# Editing a nanobody against ferrous iron transport protein A

The target is ferrous iron transport protein A from Cellvibrionales, or possibly one domain of it: MPDTAESTDGPMTLRKLHQGRSGVVSHLTSELSEALATRLTDLGFRVGQRVHCIQQPGFGAPRVYRVNGSTYSLDNQLAEQVVLIDDSTS

The starting binder is a nanobody of 118 residues: QVKLEESGGGLVQAGGSLRLSCAASGRTFDITIDGWFRQTPGKERELVAAIKVSNGKLHYADSVKGRFTISRDNAKSTVYLQMNSLKPEDTAVYYCAALLRDSEGFYWGPGTQVTVSS

Predicted starting complex, target first:
Amino acid sequence: MPDTAESTDGPMTLRKLHQGRSGVVSHLTSELSEALATRLTDLGFRVGQRVHCIQQPGFGAPRVYRVNGSTYSLDNQLAEQVVLIDDSTS
Amino acid sequence: QVKLEESGGGLVQAGGSLRLSCAASGRTFDITIDGWFRQTPGKERELVAAIKVSNGKLHYADSVKGRFTISRDNAKSTVYLQMNSLKPEDTAVYYCAALLRDSEGFYWGPGTQVTVSS
């Protein structure tokens, strides 16, 4: 059994959301600047909103998310700052 | 669709306790997550506690861990929030929330006021 930090320590975030899966936004972390937090909220990454991961490109490339019918590629640093409510399957 | 209705809010002194209840009706078998959120004026709603219906897995905000307990009566589709050791900082409107399998976000109740006095 792999010993991963995800299962023991860190919260679920968009960065950890795999292709074909969805999660619901819990909050944005305080690591985000006010401007970036406002921008993400305006795009639809807001408390209570479901976000779908629709593409997971290789080699650490940014994942592609769908929220409110629109599609966005978020860099990994931003995706780490969008905290999700628990993964439904594990 | 689902309808949610909170009860149990009110005024309480710091250190006291309240128990919130939320009754769900409608498409209750499609609920995958029940939760409680809270909001103060001028701020975004914040998650307080959530419970995953399928396996009972719990999630709490750090600010309420050890003080608040979420539970669910699956037969009645009723979710509870036991709030102990209340602080003035817990003063907010508390919203019951339910996420359906195919919904794009939570359905919300109208909210119930919780006021914690010093």

Residues are numbered sequentially along each chain, without an antibody numbering scheme. The target site combines nonpolar strand residues (Val24, Val47, Ile85), a strand segment running through Gly48, Gln49, Arg50 and His52, and a polar loop from Asp86 to Thr89. The nanobody's third binding loop, CDR3, lies along the strand segment, CDR2 reaches the polar loop, and the framework rests against target Val47 and Ile85.

All structures here are computer models, and the effects on binding are predicted from them rather than measured.

## Gly105→Ala

What happens when a glycine in the binder's CDR3 gains a methyl group?

Prediction: The edit is expected to help. Gly105 only brushes target Gly48 and Arg50, and alanine extends that light contact to Gln49. Next door, binder Glu104 settles against target His52. Alanine allows fewer backbone shapes than glycine, so it may steady the loop. This mutant becomes the working design, the basis for further edits and comparisons.

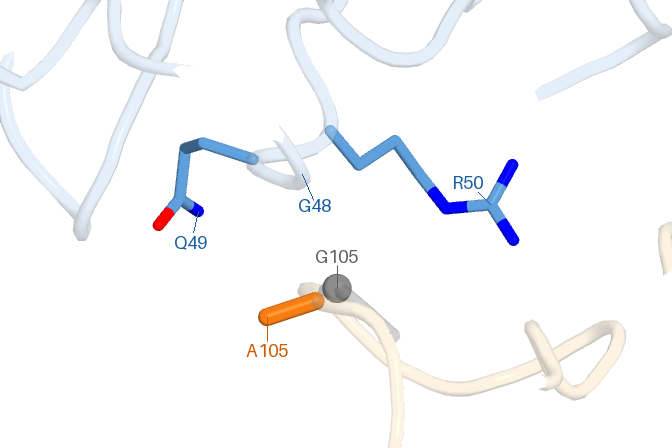
Gly105→Ala beside target Gly48, Gln49 and Arg50, with the old side chain in gray, the new one in orange and target residues in blue. These views use one predicted model apiece and draw its polar contacts as dashes; the description keeps to bonds found in a majority of the models.

## Lys52→Phe and Glu104→Gln

How does the binder fare with an aromatic ring at 52 and an amide at 104?

Prediction: The pair is predicted to be highly deleterious. Phe52 lies against target Ile85 and Asp86 but cannot form lysine's salt bridge with Asp86. Gln104 keeps the hydrogen bonds to target Gln49, Arg50 and His52 while losing the close fit against His52. Either lost charge could matter, and this mutant cannot separate them.

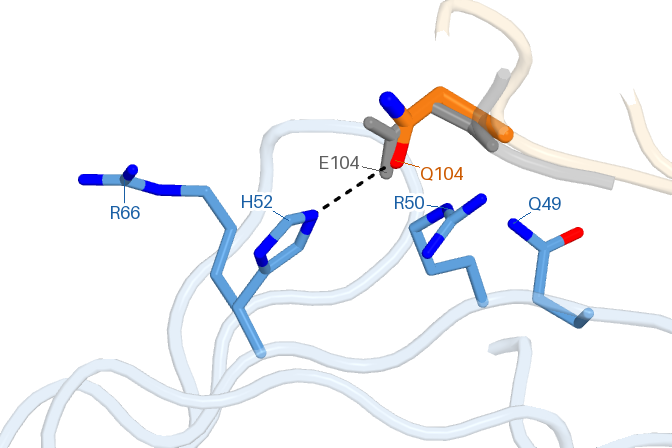
Glu104→Gln with target Gln49, Arg50, His52 and Arg66.

## Phe29→Ser

What follows from trading a CDR1 aromatic ring for a small hydroxyl side chain?

Prediction: This mutant ranks lower. Neither residue keeps contact with the target, and the only addition is binder Ile33 meeting target Asp87. The contacts do not explain the decline, though phenylalanine may support the shape of CDR1.

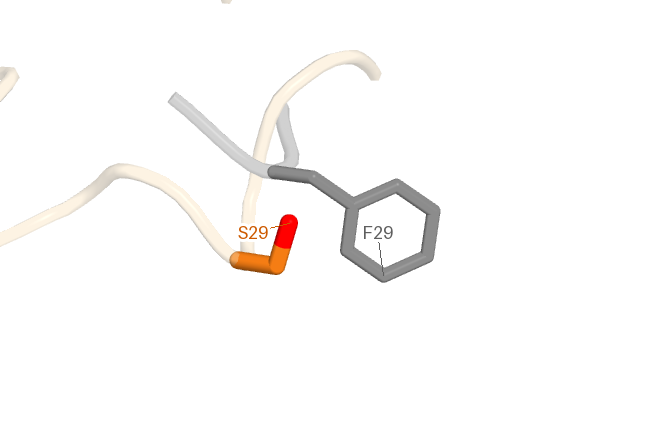
Phe29→Ser, with no target residue near enough to draw.

## Ile33→Tyr

Suppose binder position 33 carries a larger, aromatic side chain: what changes?

Prediction: Tyrosine is expected to hurt. Ile33 grazes target Val24 and Ile85, whereas Tyr33 presses against Ile85 and Asp86. Binder Leu47 also reaches target Ser26, but the backbone hydrogen bond from binder Leu100 to target Arg50 disappears. The extra bulk may gain its contacts at the expense of CDR3's fit.

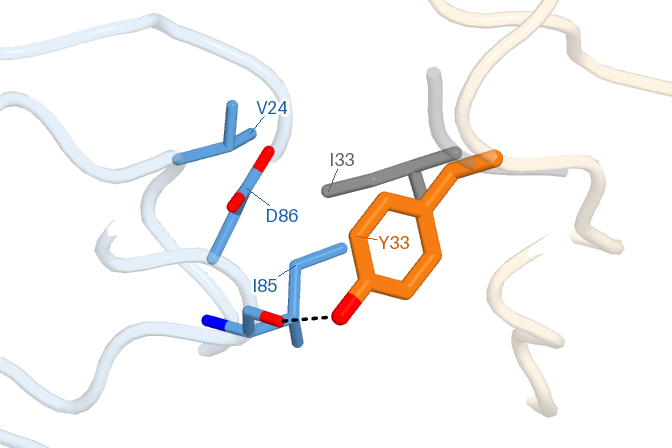
Ile33→Tyr near target Val24, Ile85 and Asp86.

## Glu104→Phe

How does a nonpolar ring compare with the acid at this CDR3 position?

Prediction: It is predicted to be severely damaging. Glu104 hydrogen-bonds through its backbone to target Gln49 and Arg50, and both bonds to and leans against His52. With phenylalanine, the binder cannot be placed reliably, so its new contacts are unknown. A bulky ring probably fits this polar spot poorly.

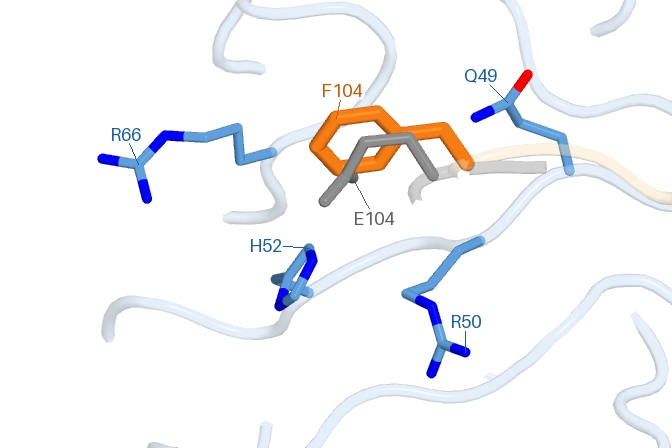
Glu104→Phe alongside target Gln49, Arg50, His52 and Arg66.

## Ile31→Ser

What does a smaller, polar residue do at position 31 of CDR1?

Prediction: The edit is predicted to be neutral. Neither side chain engages the target consistently. Elsewhere, binder Thr32 hydrogen-bonds to target Arg50, binder Ile33 meets target Asp87, and binder Lys52 bonds to the backbone of target Ser88. These additions bring no clear advantage, and Ile31 stays.

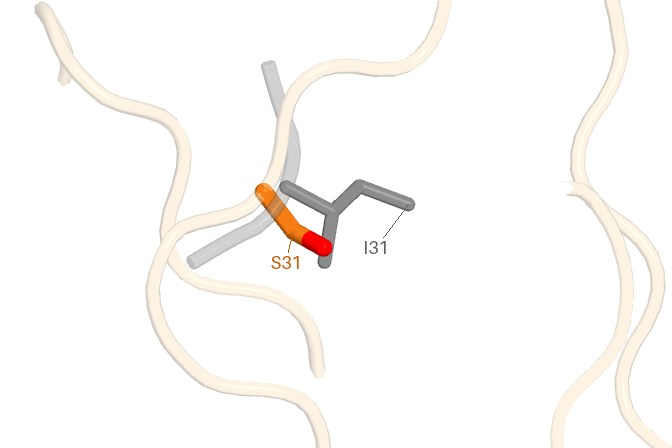
Ile31→Ser, with no target residue within drawing range.

## Phe106→Gly

What if binder position 106, in CDR3, has no side chain?

Prediction: The mutant ranks far lower. Phe106 covers target Val24, Gly48 and Ile85, and its backbone pairs with that of Gly48. Glycine leaves the complex without a dependable arrangement, plausibly because it removes nonpolar contact and loosens the backbone at once.

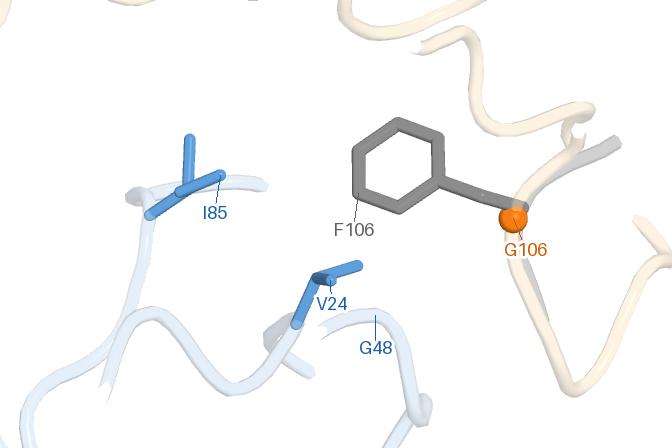
Phe106→Gly facing target Val24, Gly48 and Ile85.

## Phe106→Ile

And how does a branched hydrocarbon fare in the same place?

Prediction: Isoleucine is predicted to be tolerated, ranking about level with the working design. It retains the contacts with target Val24 and Gly48, including the backbone hydrogen bond. It gives up target Ile85, which binder Phe37 now reaches. Binder Leu47 gains target Ser26, while binder Lys52 loses its salt bridge to target Asp86. Nonpolar bulk seems sufficient here even without a ring, but the working design keeps Phe106.

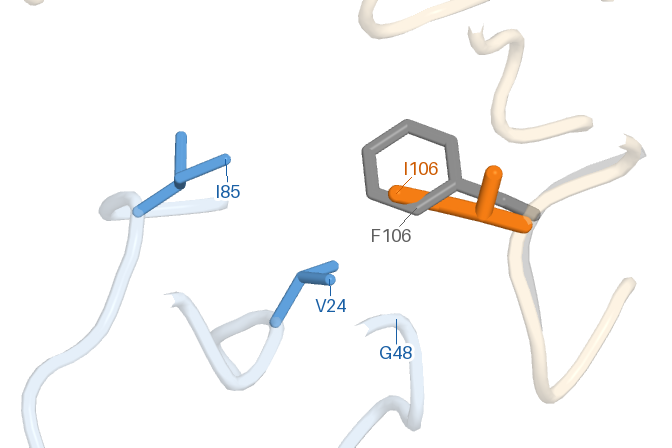
Phe106→Ile with target Val24, Gly48 and Ile85.

## Glu104→Asp

What happens if the binder keeps this negative charge on a side chain one carbon shorter?

Prediction: The edit is expected to hurt badly. Aspartate preserves the hydrogen bonds to target Gln49, Arg50 and His52, but it rests against Arg50 instead of His52, and the binder shifts on the target. Glutamate's reach appears to matter, since charge alone does not reproduce its fit.

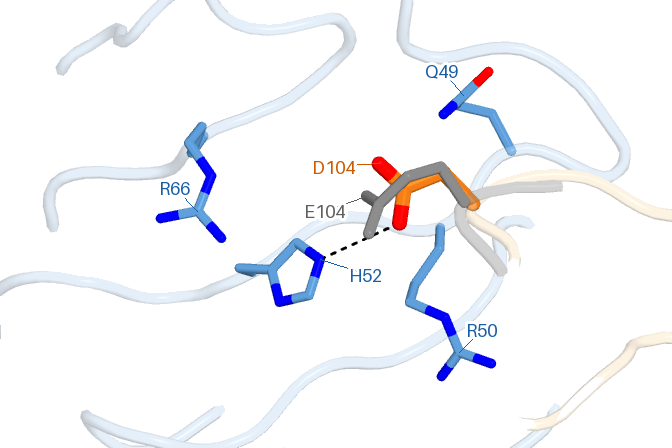
Glu104→Asp among target Gln49, Arg50, His52 and Arg66.

## Lys52→Ser

How does a short hydroxyl side chain compare with this CDR2 lysine?

Prediction: Serine is predicted to be deleterious. It exchanges the salt bridge and close contact with target Asp86 for a hydrogen bond to Asp87. Binder Ile33, Asn55 and His59 pick up contacts along the same target loop, while binder Leu99 leaves target Arg50. The new contacts apparently do not make up for a long, positive side chain beside an acidic loop.

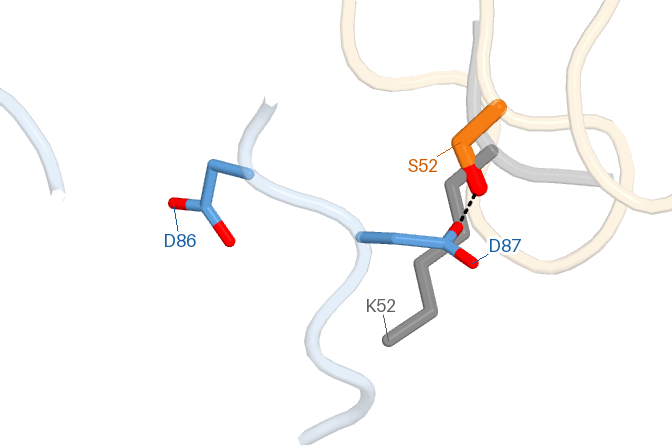
Lys52→Ser next to target Asp86 and Asp87.

## Thr32→Ile

What comes of replacing a CDR1 threonine with a larger, nonpolar branched residue?

Prediction: The change is predicted to be beneficial. Thr32 only skims target Arg50, but Ile32 nestles against Asp87 and Thr89. Binder Ile33 also meets target Asp87, and binder Lys52 hydrogen-bonds to the backbone and side chain of target Ser88, although binder Leu99 loses target Arg50. Even polar residues offer carbon surfaces, and isoleucine may use them to seat the target loop. Ile32 joins Ala105 in the working design.

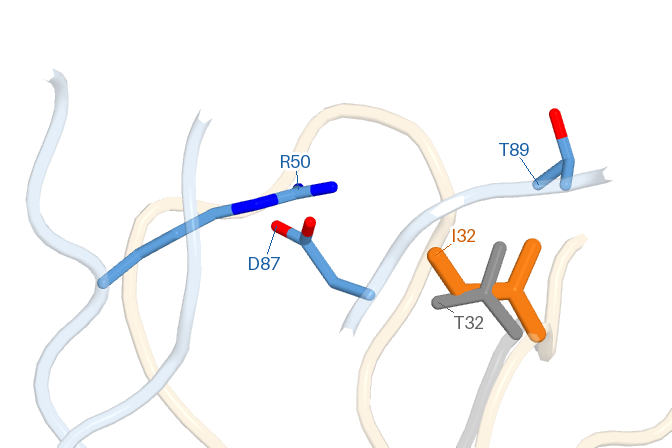
Thr32→Ile with target Arg50, Asp87 and Thr89.

## Ile32→Ser

Where does serine stand at this same binder position?

Prediction: It ranks far below isoleucine. The snug contact with target Asp87 and Thr89 gives way to glancing contact with Arg50 and Thr89. Binder Leu99 regains target Arg50, but binder Lys52 loses its bond to the backbone of target Ser88. Together with threonine, this suggests that position 32 benefits from size and nonpolar surface.

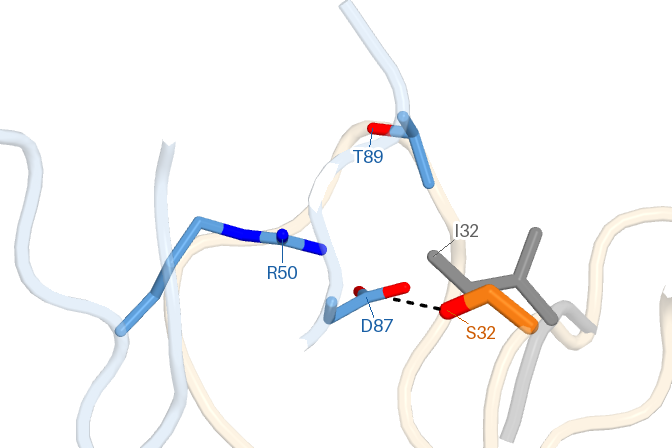
Ile32→Ser near target Arg50, Asp87 and Thr89.

## Phe106→Thr

What does a small, branched side chain with a hydroxyl do at binder position 106?

Prediction: Threonine is predicted to be damaging. It stays against target Gly48, keeps the backbone pairing and adds a hydrogen bond to that backbone. However, it no longer covers target Val24 or Ile85, and binder Ile32 slips off target Thr89. Since isoleucine is tolerated at 106, the likely shortfall is nonpolar bulk.

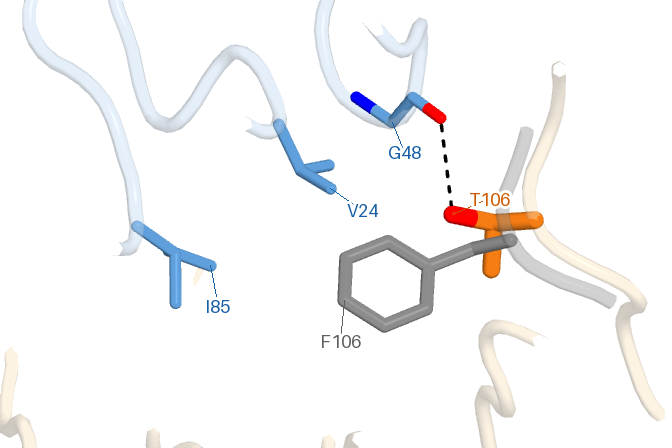
Phe106→Thr beside target Val24, Gly48 and Ile85.

## Arg101→Ala

What is the effect of trimming a CDR3 arginine to a methyl group?

Prediction: The effect is predicted to be neutral. Binder residue 101 hydrogen-bonds to target Arg50 through its backbone, which alanine does too. A new bond from binder Ser54 to the backbone of target Thr89 makes no evident difference, and the edit is not carried forward.

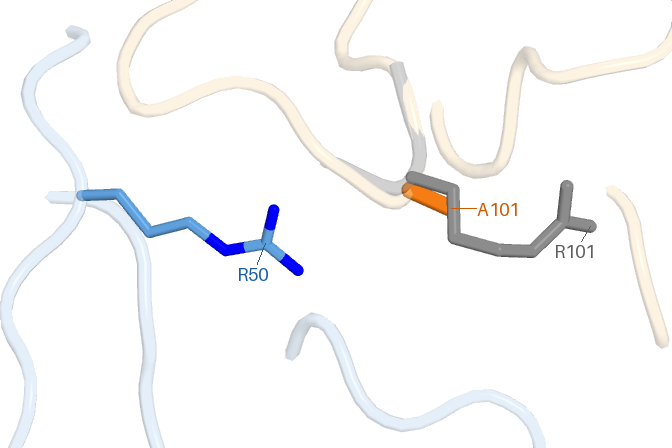
Arg101→Ala with target Arg50.

## Leu99→Arg and Phe106→Ser

How does CDR3 respond when one hydrophobic residue becomes charged and another becomes small and polar?

Prediction: Together the edits are expected to hurt greatly. In the working design, both residues lie against target Val24, and Phe106 also contacts target Gly48 and Ile85. The mutant yields no trustworthy binding geometry. The glycine and threonine results make Ser106 a plausible contributor, but neither edit's share is isolated.

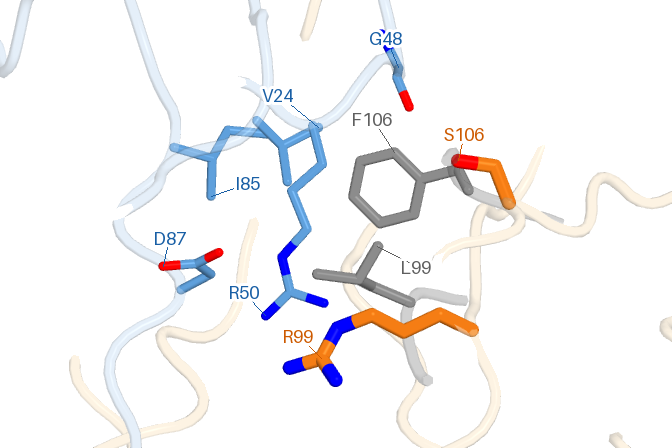
Leu99→Arg and Phe106→Ser, overlaid on the earlier design's pose, with target Val24, Gly48, Arg50, Ile85 and Asp87.

## Asp34→Asn and Asn55→Asp

What if an acid becomes an amide in CDR1 while the reverse happens in CDR2?

Prediction: The combination is predicted to be advantageous. Binder residue 34 has no lasting target contact in either form, and residue 55 loses a faint touch with target Ser90. Elsewhere, binder Leu99 returns to target Arg50. These contacts do little to explain the gain, and neither edit can be credited alone. Both enter the working design.

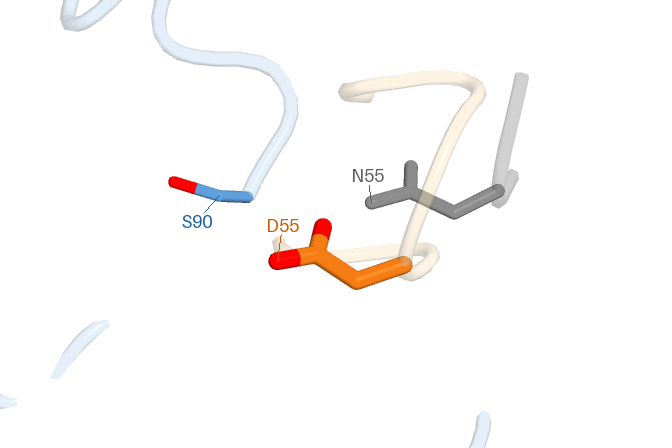
Asn55→Asp near target Ser90.

## Lys52→Arg

How does a different positive side chain perform at binder position 52?

Prediction: Arginine is predicted to be tolerated, with no clear gain or loss. It keeps the salt bridge to target Asp86 but loses lysine's close fit there and the hydrogen bonds to target Ser88. Binder Ile33 gains contact with target Ile85. Compared with serine, this points to positive charge as the useful feature. Lys52 stays.

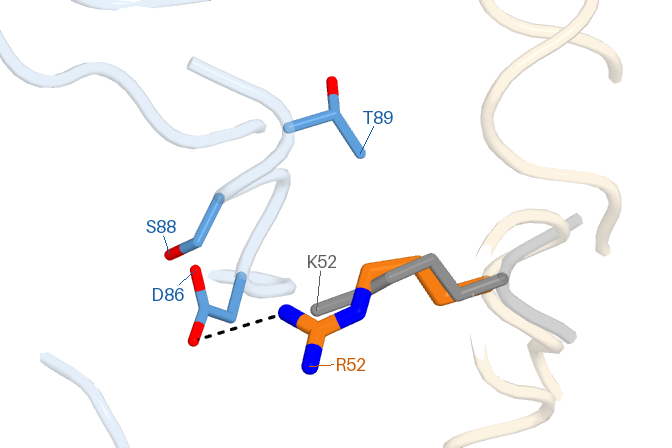
Lys52→Arg alongside target Asp86, Ser88 and Thr89.

## Arg101→Asp

What does reversing the charge at binder position 101 do?

Prediction: This mutant ranks about level with the working design. An acid might seem attractive near target Arg50, yet aspartate simply keeps the backbone hydrogen bond that arginine makes. As with alanine, the side chain appears to matter little, and Arg101 remains.

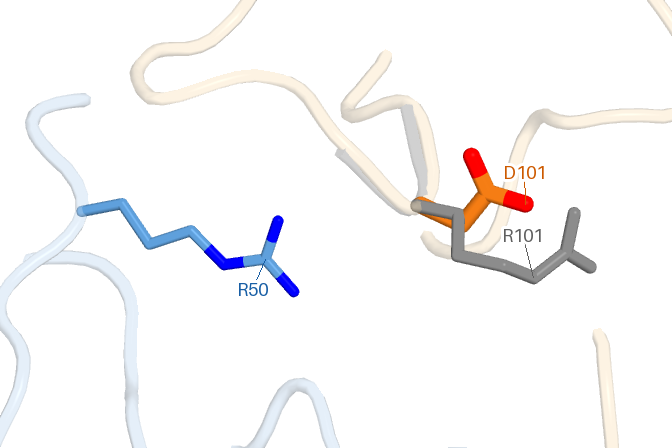
Arg101→Asp beside target Arg50.

## The resulting design

The best design overall carries Thr32→Ile, Asp34→Asn, Asn55→Asp and Gly105→Ala: QVKLEESGGGLVQAGGSLRLSCAASGRTFDIIINGWFRQTPGKERELVAAIKVSDGKLHYADSVKGRFTISRDNAKSTVYLQMNSLKPEDTAVYYCAALLRDSEAFYWGPGTQVTVSS

It ranks far higher than the starting nanobody, and its interface is modelled with confidence.

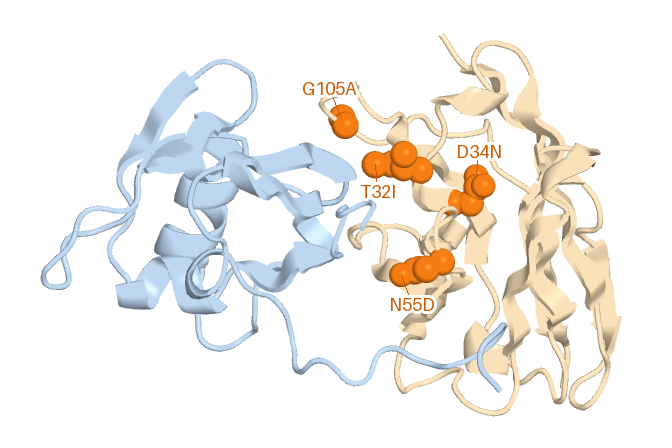
The whole final complex, with the target in pale blue, the binder in pale orange and the side chains that differ from the start as orange spheres.

## What this target wants from a binder

The predictions favor a CDR3 whose backbone hydrogen-bonds along target Gly48, Gln49 and Arg50. At binder position 104 they favor glutamate, which fits against target His52 and, in the final model, forms a salt bridge with target Arg66. Alanine is preferred to glycine at 105. Position 106 calls for a substantial hydrophobic side chain, phenylalanine or isoleucine, over target Val24 and Gly48. Binder Leu99, Phe37 and Leu47 add contacts with target Val24, Val47 and Ile85 respectively, though none is tested alone.

Toward the target loop from Asp86 to Thr89, the predictions favor isoleucine at binder position 32 and lysine or arginine at 52. Binder Asn34 and Asp55 are favored as a pair for unclear reasons, while positions 31 and 101 accept the replacements tried.

The binder changes to avoid, by these predictions, are a shorter acid or a phenylalanine at 104, small residues at 106, serine at 29, 32 or 52, and tyrosine at 33. Several lower-ranking mutants gain hydrogen bonds or other contacts, so a new contact is best weighed against the charge pairing, nonpolar cover or backbone bond it displaces.